The target is a SnoaL-like domain-containing protein from Pseudomonadota. Its site combines helical residues such as Tyr54, Leu57 and Gln135, strand residues such as Gln43, Phe45 and Arg96, and loops carrying Gly41, Gly98 and Phe133.

Target sequence: MTPLTEARIANVRNHMALEVTHDWDAVIATFEHPRYEMHGGGQVFDGEAAVRRYFELSRTPFPDQDNEIISIAADEDKDTVLVEFWLTGTHTGPLRVGDKTIEPTGRSFRVRMAATFEFAPGSDRIICERPYFDQGAVLRALDLA

The starting design, our initial lead, is a 75-residue minibinder: GVDYDRLTPEQKAAVDRLLELKRELAAQGLSDEEVYEKATEWMDEAYFWPPPVARVLNEILRAYKAEIERRKRER

The predicted pose of the binder on its target:
């Protein structure tokens, strides 16, 4: 494993730990270019302002959202890191699904998901995160689907 | 493009909401670029979208963006 690959993995671990703290300035600092590309619907949050809206959007329904890393792997030839993890949270805030708002149910979820992290050549800072997020699994855990 | 008559009721409802928003913003005098920006922000206000709905909305928005860029090149 090269020093760059070690630094990339360390930055991904740090990024995921910081997300739990809601220190969005610190999370943004792990990016060279803040960008999230959401699986399924194709929503893209590009740039700092959009990514901060994503943080608010995603944490409003689940303010205690947390993650437990299962495995991390790097693809050095593609400047990427892949993570599989458990995502957890409790539905204590309003959840927007399309044009509808679902009131807090008080129920919790623990779902397996993955994400990829892209890096600029030669950099340990992230230029895009692609969460592979299973909305259905979350909704079923909350008894909403 | 999107064929409205072949959409599911859920897709139609979301498309109707997007088109209504576009009309409202245009009536306020916003430019096509401003309307596009606001419509994108509207879509991003929901954490979840059922994937078939999100795909149709994104297809409409991408087509709208492409038309905006085409008009700019013709001027």
């Amino acid at each position: 494993m090269t020093p760059l690959t070690e630094a990339r993995i360390a930055n991904v671990r740090n990024h995921m730990a910081l997300e739990v703290t809601h220190d969005w300035d610190a999370v943004i600092a792990t990016f060279e270019h803040p960008r999230y590309e959401m699986h399924g619907g194709g929503q893209v949050f590009d740039g700092e302002a959009a990514v901060r809206r994503y943080f608010e959007l995603s944490r409003t329904p689940f303010p205690d959202q947390d993650n437990e890393i299962i495995s991390i792997a790097a693809d050095e030839d593609k400047d990427t890191v892949l993570v599989e993890f458990w995502l957890t949270g409790t539905h204590t805030g309003p959840l927007r699904v399309g044009d509808k708002t679902i009131e807090p149910t008080g129920r919790s979820f623990r779902v397996r998901m993955a994400a990829t992290f892209e890096f600029a050549p030669g950099s340990d800072r992230i230029i895009c995160e692609r969460p592979y997020f299973d909305q259905g699994a979350v909704l079923r855990a909350l008894d909403l689907a | 493009g999107v064929d409205y008559d072949r959409l599911t009721p859920e897709q139609k409802a979301a498309v109707d909401r997007l088109l209504e928003l576009k009309r409202e913003l245009a009536a306020q005098g916003l430019s096509d670029e401003e309307v596009y920006e606001k419509a994108t922000e509207w879509m991003d206000e929901a954490y979840f979208w059922p994937p078939p709905v999100a795909r149709v909305l994104n297809e409409i928005l991408r087509a709208y963006k492409a038309e905006i860029e085409r008009r700019k090149r013709e001027r």

All structures and effects here come from calculation, not experiment. Substituted residues always belong to the binder, and the partners they contact belong to the target.

The first mutant changes arginine 17 to glutamate and alanine 46 to glutamine. Arg17 forms a salt bridge with target Asp99, while Ala46 lies against Arg96 and Gly98 and hydrogen-bonds through its backbone to Gln43. Computed binding goes down sharply, with no reliable placement of the binder. Repulsion from Asp99 or crowding at position 46 could be responsible.

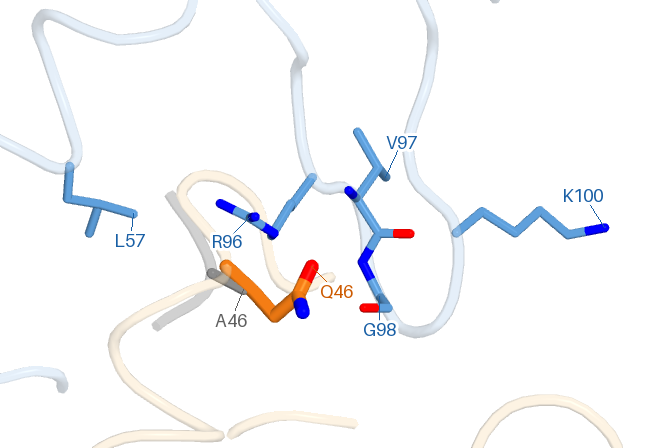
Alanine 46 to glutamine near target Arg96 and Gly98, with the old side chain gray, the new one orange and target residues blue. Each close-up shows one of several predicted models, with close polar atoms joined by dashes; a bond that most other predictions lack is treated as absent in the text.

Next come arginine 17 to histidine, glutamate 41 to proline, aspartate 44 to threonine and phenylalanine 48 to asparagine. Arg17 pairs with Asp99, Glu41 has no stable partner, Asp44 rests on Phe45, and Phe48 sits among Leu95, Val97, Phe133, Val138 and Leu139. The calculation strongly disfavors this mutant and yields no trustworthy complex. Proline may disrupt the second helix, and asparagine is a poor match for hydrophobic surroundings.

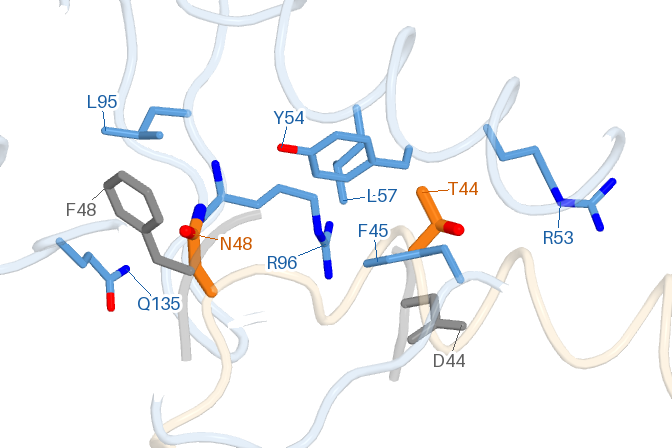
Phenylalanine 48 to asparagine and aspartate 44 to threonine, with target Phe45, Leu95 and Gln135.

Alanine 46 to arginine, on its own, replaces the methyl group beside Arg96 and Gly98. It is expected to reduce affinity. The arginine hydrogen-bonds to the Gly98 backbone but brings positive charge close to Arg96, and binder Phe48 loses its backbone bond to that residue. Repulsion probably outweighs the new bond.

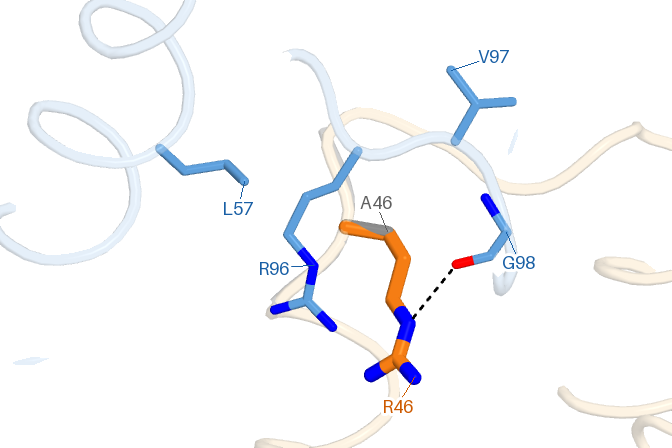
Alanine 46 to arginine beside target Arg96 and Gly98.

Another mutant combines aspartate 44 to glutamate, glutamate 45 to leucine, tyrosine 47 to glutamate and phenylalanine 48 to tyrosine. Asp44 contacts Phe45, Glu45 grazes Leu57 and Arg96, Tyr47 nestles against Leu57, Phe62, Leu95 and Phe133, and Phe48 occupies the adjoining hydrophobic patch. The result is far inferior by the score, and its binding mode is uncertain. Putting a carboxylate in place of Tyr47 is a plausible cause, though untested alone.

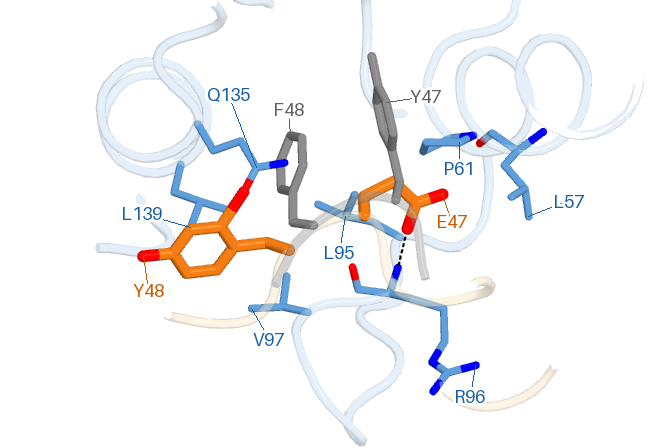
Tyrosine 47 to glutamate and phenylalanine 48 to tyrosine, with target Leu57, Leu95 and Val97.

Glutamate 45 to alanine trims a side chain that only brushes Leu57 and Arg96. Computed binding is essentially unchanged, and the lead stays. Alanine brushes the same residues, suggesting that the carboxylate adds little.

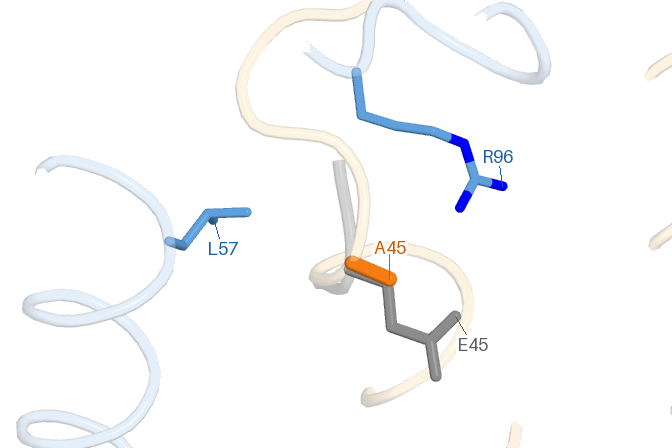
Glutamate 45 to alanine near target Leu57 and Arg96.

Arginine 17 to asparagine and aspartate 44 to asparagine alter the partners of Asp99 and Phe45, respectively. The pair is favored by the calculation and becomes the current lead. Asn17 scarcely reaches Asp99, but Asn44 keeps the Phe45 contact and hydrogen-bonds to the Val44 backbone, while binder Trp49 picks up Gln43. An amide can donate a hydrogen bond where a carboxylate cannot, which may explain the gain; the salt bridge appears dispensable.

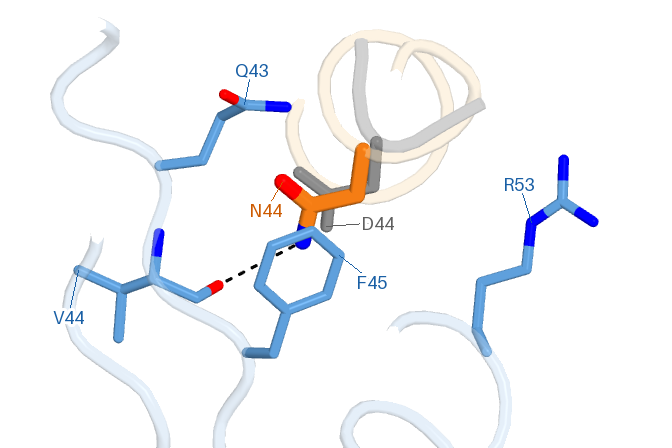
Aspartate 44 to asparagine beside target Gln43, Val44 and Phe45.

Phenylalanine 48 to valine removes the ring from the patch running from Leu95 to Leu139. The calculation is about indifferent, so phenylalanine stays. Valine retains Val97, Phe133 and Gln135, and new contacts from binder Asn44 to Gln43 and binder Pro50 to Val97 may offset the lost packing.

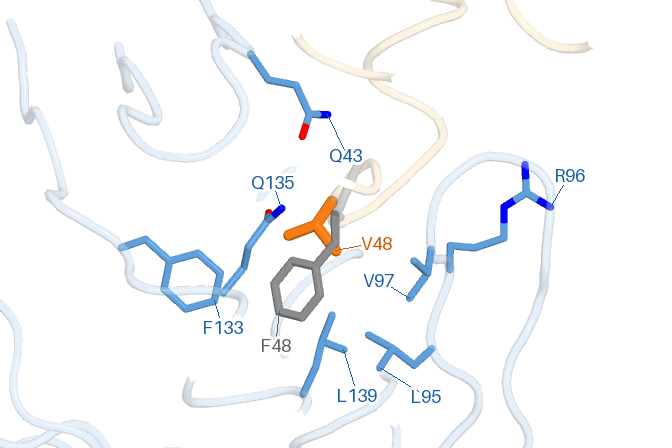
Phenylalanine 48 to valine, with target Val97, Phe133 and Gln135.

Glutamate 45 to lysine is paired with proline 51 to threonine. Glu45 lightly touches Arg53, Leu57 and Arg96, and Pro51 skims Gly40 and Gln135. Computed binding goes down. Lys45 approaches the like-charged Arg53, the binder shifts, and its Asn44 loses the bond to Val44. Repulsion may contribute in this orientation, but so may losing the proline.

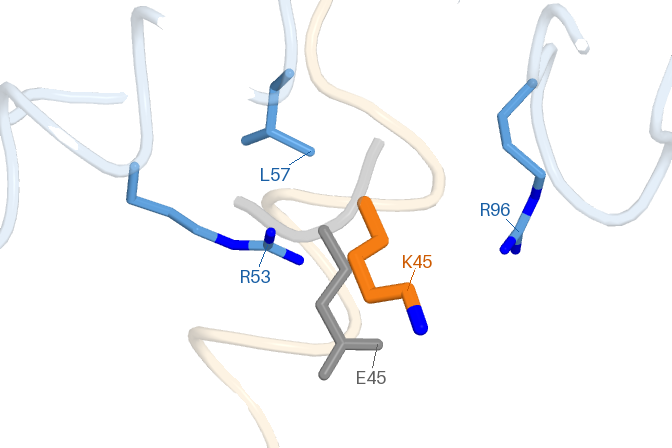
Glutamate 45 to lysine near target Arg53, Leu57 and Arg96.

Asparagine 44 to tyrosine replaces the amide that bonds to Val44 and rests on Phe45. This is expected to reduce affinity greatly. Tyrosine gives up both contacts and lies against Gln43 instead, probably because the ring is too large for the original spot.

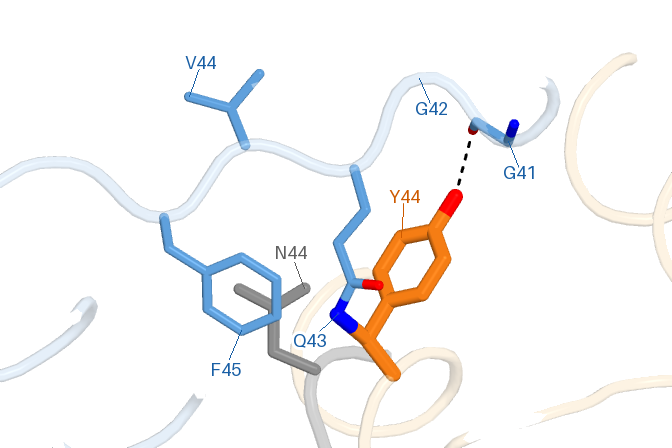
Asparagine 44 to tyrosine, with target Gln43, Val44 and Phe45.

Threonine 40 to valine changes a second-helix residue with no persistent target contact. The mutant is superior by the score and takes over as the current lead. Valine itself only grazes Val44. In the binder nearby, Asn44 gains a bond to Gln43, Tyr47 reaches Tyr54 and Pro50 meets Val97, while Phe48 loses Leu95, Arg96 and Val138. The benefit seems indirect, and the contacts do not clearly explain it.

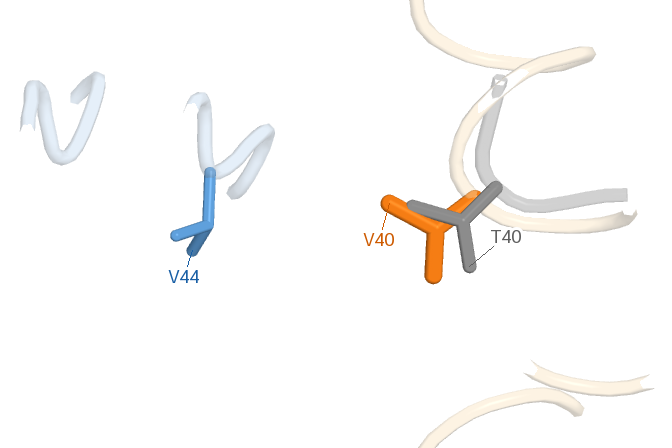
Threonine 40 to valine near target Val44.

The next mutant carries asparagine 17 to arginine, methionine 43 to alanine, asparagine 44 to aspartate and proline 50 to tyrosine. Asn17 is marginally near Asp99, Met43 contacts Gln43, Asn44 bonds to Gln43 and Val44, and Pro50 lies on Val97. Computed binding goes up, making this the current lead. Arg17 and Ala43 have no steady partners, Asp44 keeps only Phe45, and Tyr50 stays on Val97.

The larger change is that the binder settles differently. Its Trp49 now fills the pocket lined by target Phe62, Leu95 and Phe133, where its Tyr47 used to sit, and its Phe48 moves over to target Met38, Phe45 and Tyr54. This repacking probably accounts for the gain, although no single substitution can be credited.

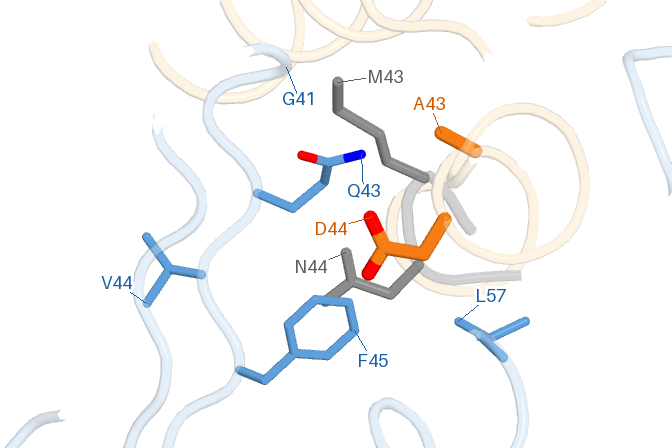
Asparagine 44 to aspartate and methionine 43 to alanine, with target Gln43, Val44 and Phe45.

We then have alanine 46 to isoleucine, phenylalanine 48 to tyrosine, alanine 54 to phenylalanine and arginine 55 to histidine. Ala46 lies on Gly98, Phe48 is in its new pocket, Ala54 rests on Gly41, and Arg55 skims Gly40 and Gly41. The calculation disfavors the set. Ile46 adds Arg96, Phe54 adds Gln43, and Tyr48 trades Phe45 and Ser58 for Phe133. Extra bulk or a buried hydroxyl may spoil the fit.

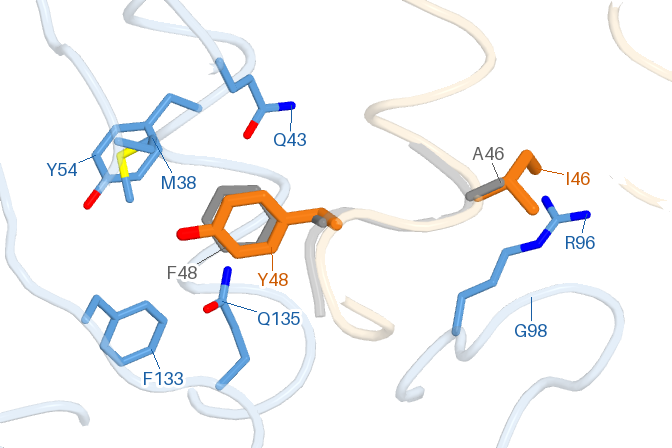
Phenylalanine 48 to tyrosine and alanine 46 to isoleucine, with target Met38, Tyr54, Arg96 and Gly98.

Glutamate 45 to tyrosine, phenylalanine 48 to valine, proline 51 to lysine and alanine 54 to leucine are tried together. Glu45 now forms a salt bridge with Arg96, Phe48 spans Met38 to Leu57, Pro51 sits on Gly40 and Gln135, and Ala54 contacts Gly41. By the score, the mutant is far inferior. Tyr45 and Lys51 make new hydrogen bonds, but Val48 retains only Leu57, and binder Trp49 loses its bond to the Leu57 backbone. Valine, tolerated in the earlier orientation, is probably too small for this pocket.

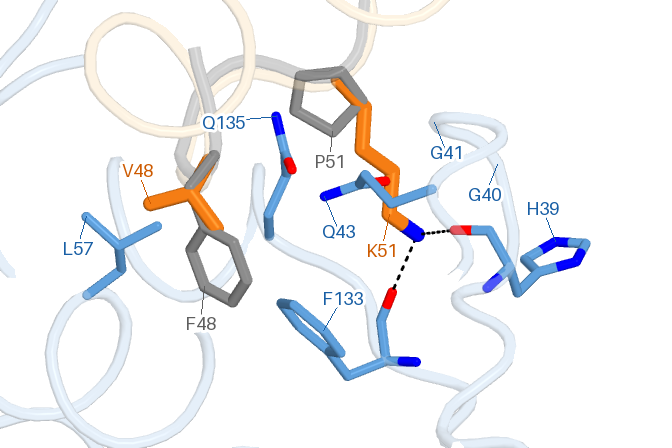
Phenylalanine 48 to valine and proline 51 to lysine, with target His39, Leu57 and Gln135.

Phenylalanine 48 to glutamate alone replaces the ring held by Met38, Phe45, Tyr54, Leu57 and Ser58. Computed binding goes down steeply. Glutamate makes only glancing contacts and binder Trp49 again loses its Leu57 bond, although binder Arg17 regains Asp99. A carboxylate is costly to bury and presumably cannot replace the hydrophobic packing.

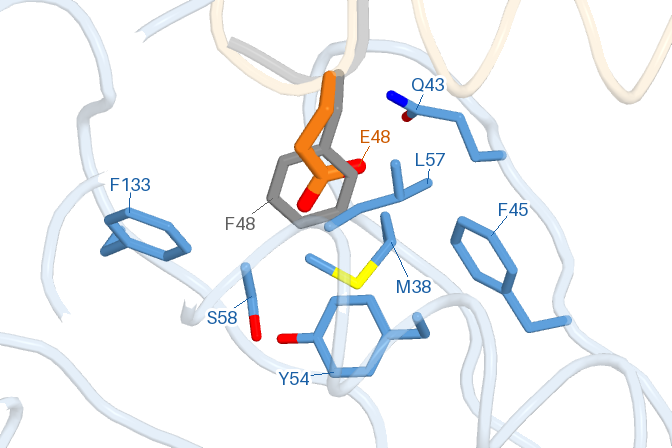
Phenylalanine 48 to glutamate among target Met38, Phe45, Tyr54 and Leu57.

Glutamate 45 to lysine, now by itself, reverses the charge of a residue that lies on Leu57 and pairs with Arg96. No appreciable change in affinity is expected, and glutamate is kept. Lysine rests against both residues, so the salt bridge seems to matter little.

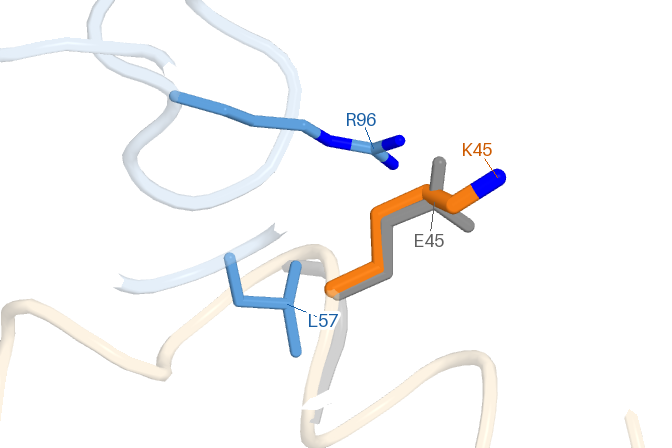
Glutamate 45 to lysine beside target Leu57 and Arg96.

A further mutant has glutamate 41 to aspartate, tyrosine 47 to histidine, alanine 54 to glycine and arginine 55 to isoleucine. Glu41 pairs with Arg53, Tyr47 covers Gly98, and Ala54 and Arg55 face Gly41. It is disfavored by the calculation. Asp41 keeps the salt bridge, but His47 moves to Gln43, positions 54 and 55 lose touch with the target, and binder Trp49 loses Pro61 and Phe133. Looser packing around the tryptophan is a likely contributor.

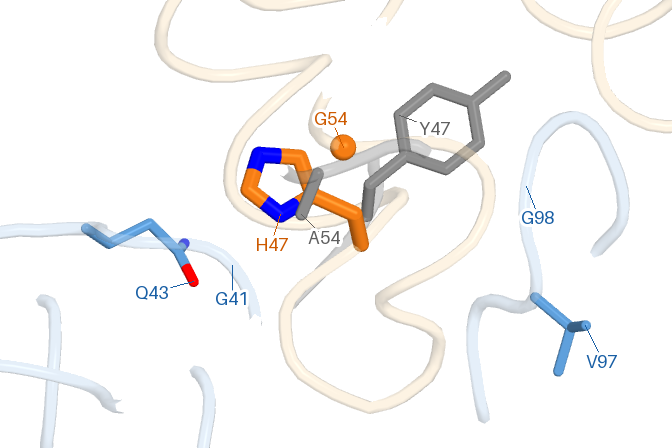
Tyrosine 47 to histidine and alanine 54 to glycine, with target Gly41, Gln43 and Gly98.

The best design is therefore the mutant that introduced Ala43 and Tyr50 on the Val40 background, with Arg17 and Asp44 restored. It is far superior to the start by the score, and its interface is predicted with confidence.

Final sequence: GVDYDRLTPEQKAAVDRLLELKRELAAQGLSDEEVYEKAVEWADEAYFWYPPVARVLNEILRAYKAEIERRKRER

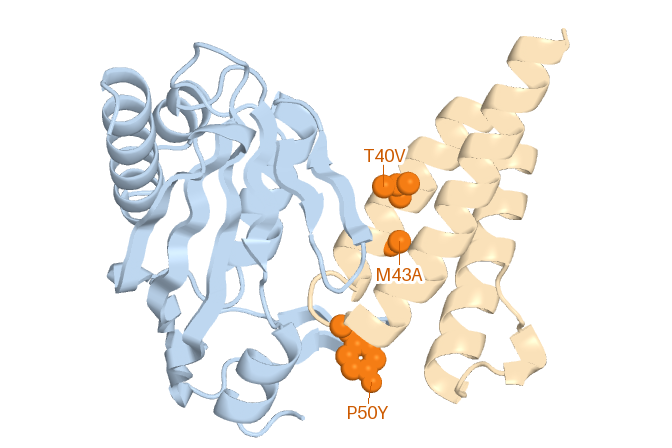
The final complex, with the target pale blue, the binder pale orange and side chains differing from the start as orange spheres.

For this target, the predictions favor neighboring aromatic anchors in the binder's loop: Phe48 against target Met38, Phe45, Tyr54 and Leu57, and Trp49 against target Pro61, Phe62, Leu95, Phe133 and Val138. Binder Tyr47 and Tyr50 flank them on target Gly98 and Val97. Compact side chains appear to suit the surrounding binder positions, with aspartate or asparagine at 44, alanine at 46 and 54, and proline at 51, though the evidence for 51 and 54 comes only from combined substitutions.

At the rim, binder Glu41 pairs with target Arg53, and binder Asn58 and Arg62 bond to the backbone of target Gly41 and Gly42. Valine is preferred to threonine at binder position 40, position 45 is tolerant, and the salt bridge from position 17 is unnecessary. The calculations argue against a carboxylate at 48, a bulky ring at 44, and a positive charge at 46 beside target Arg96.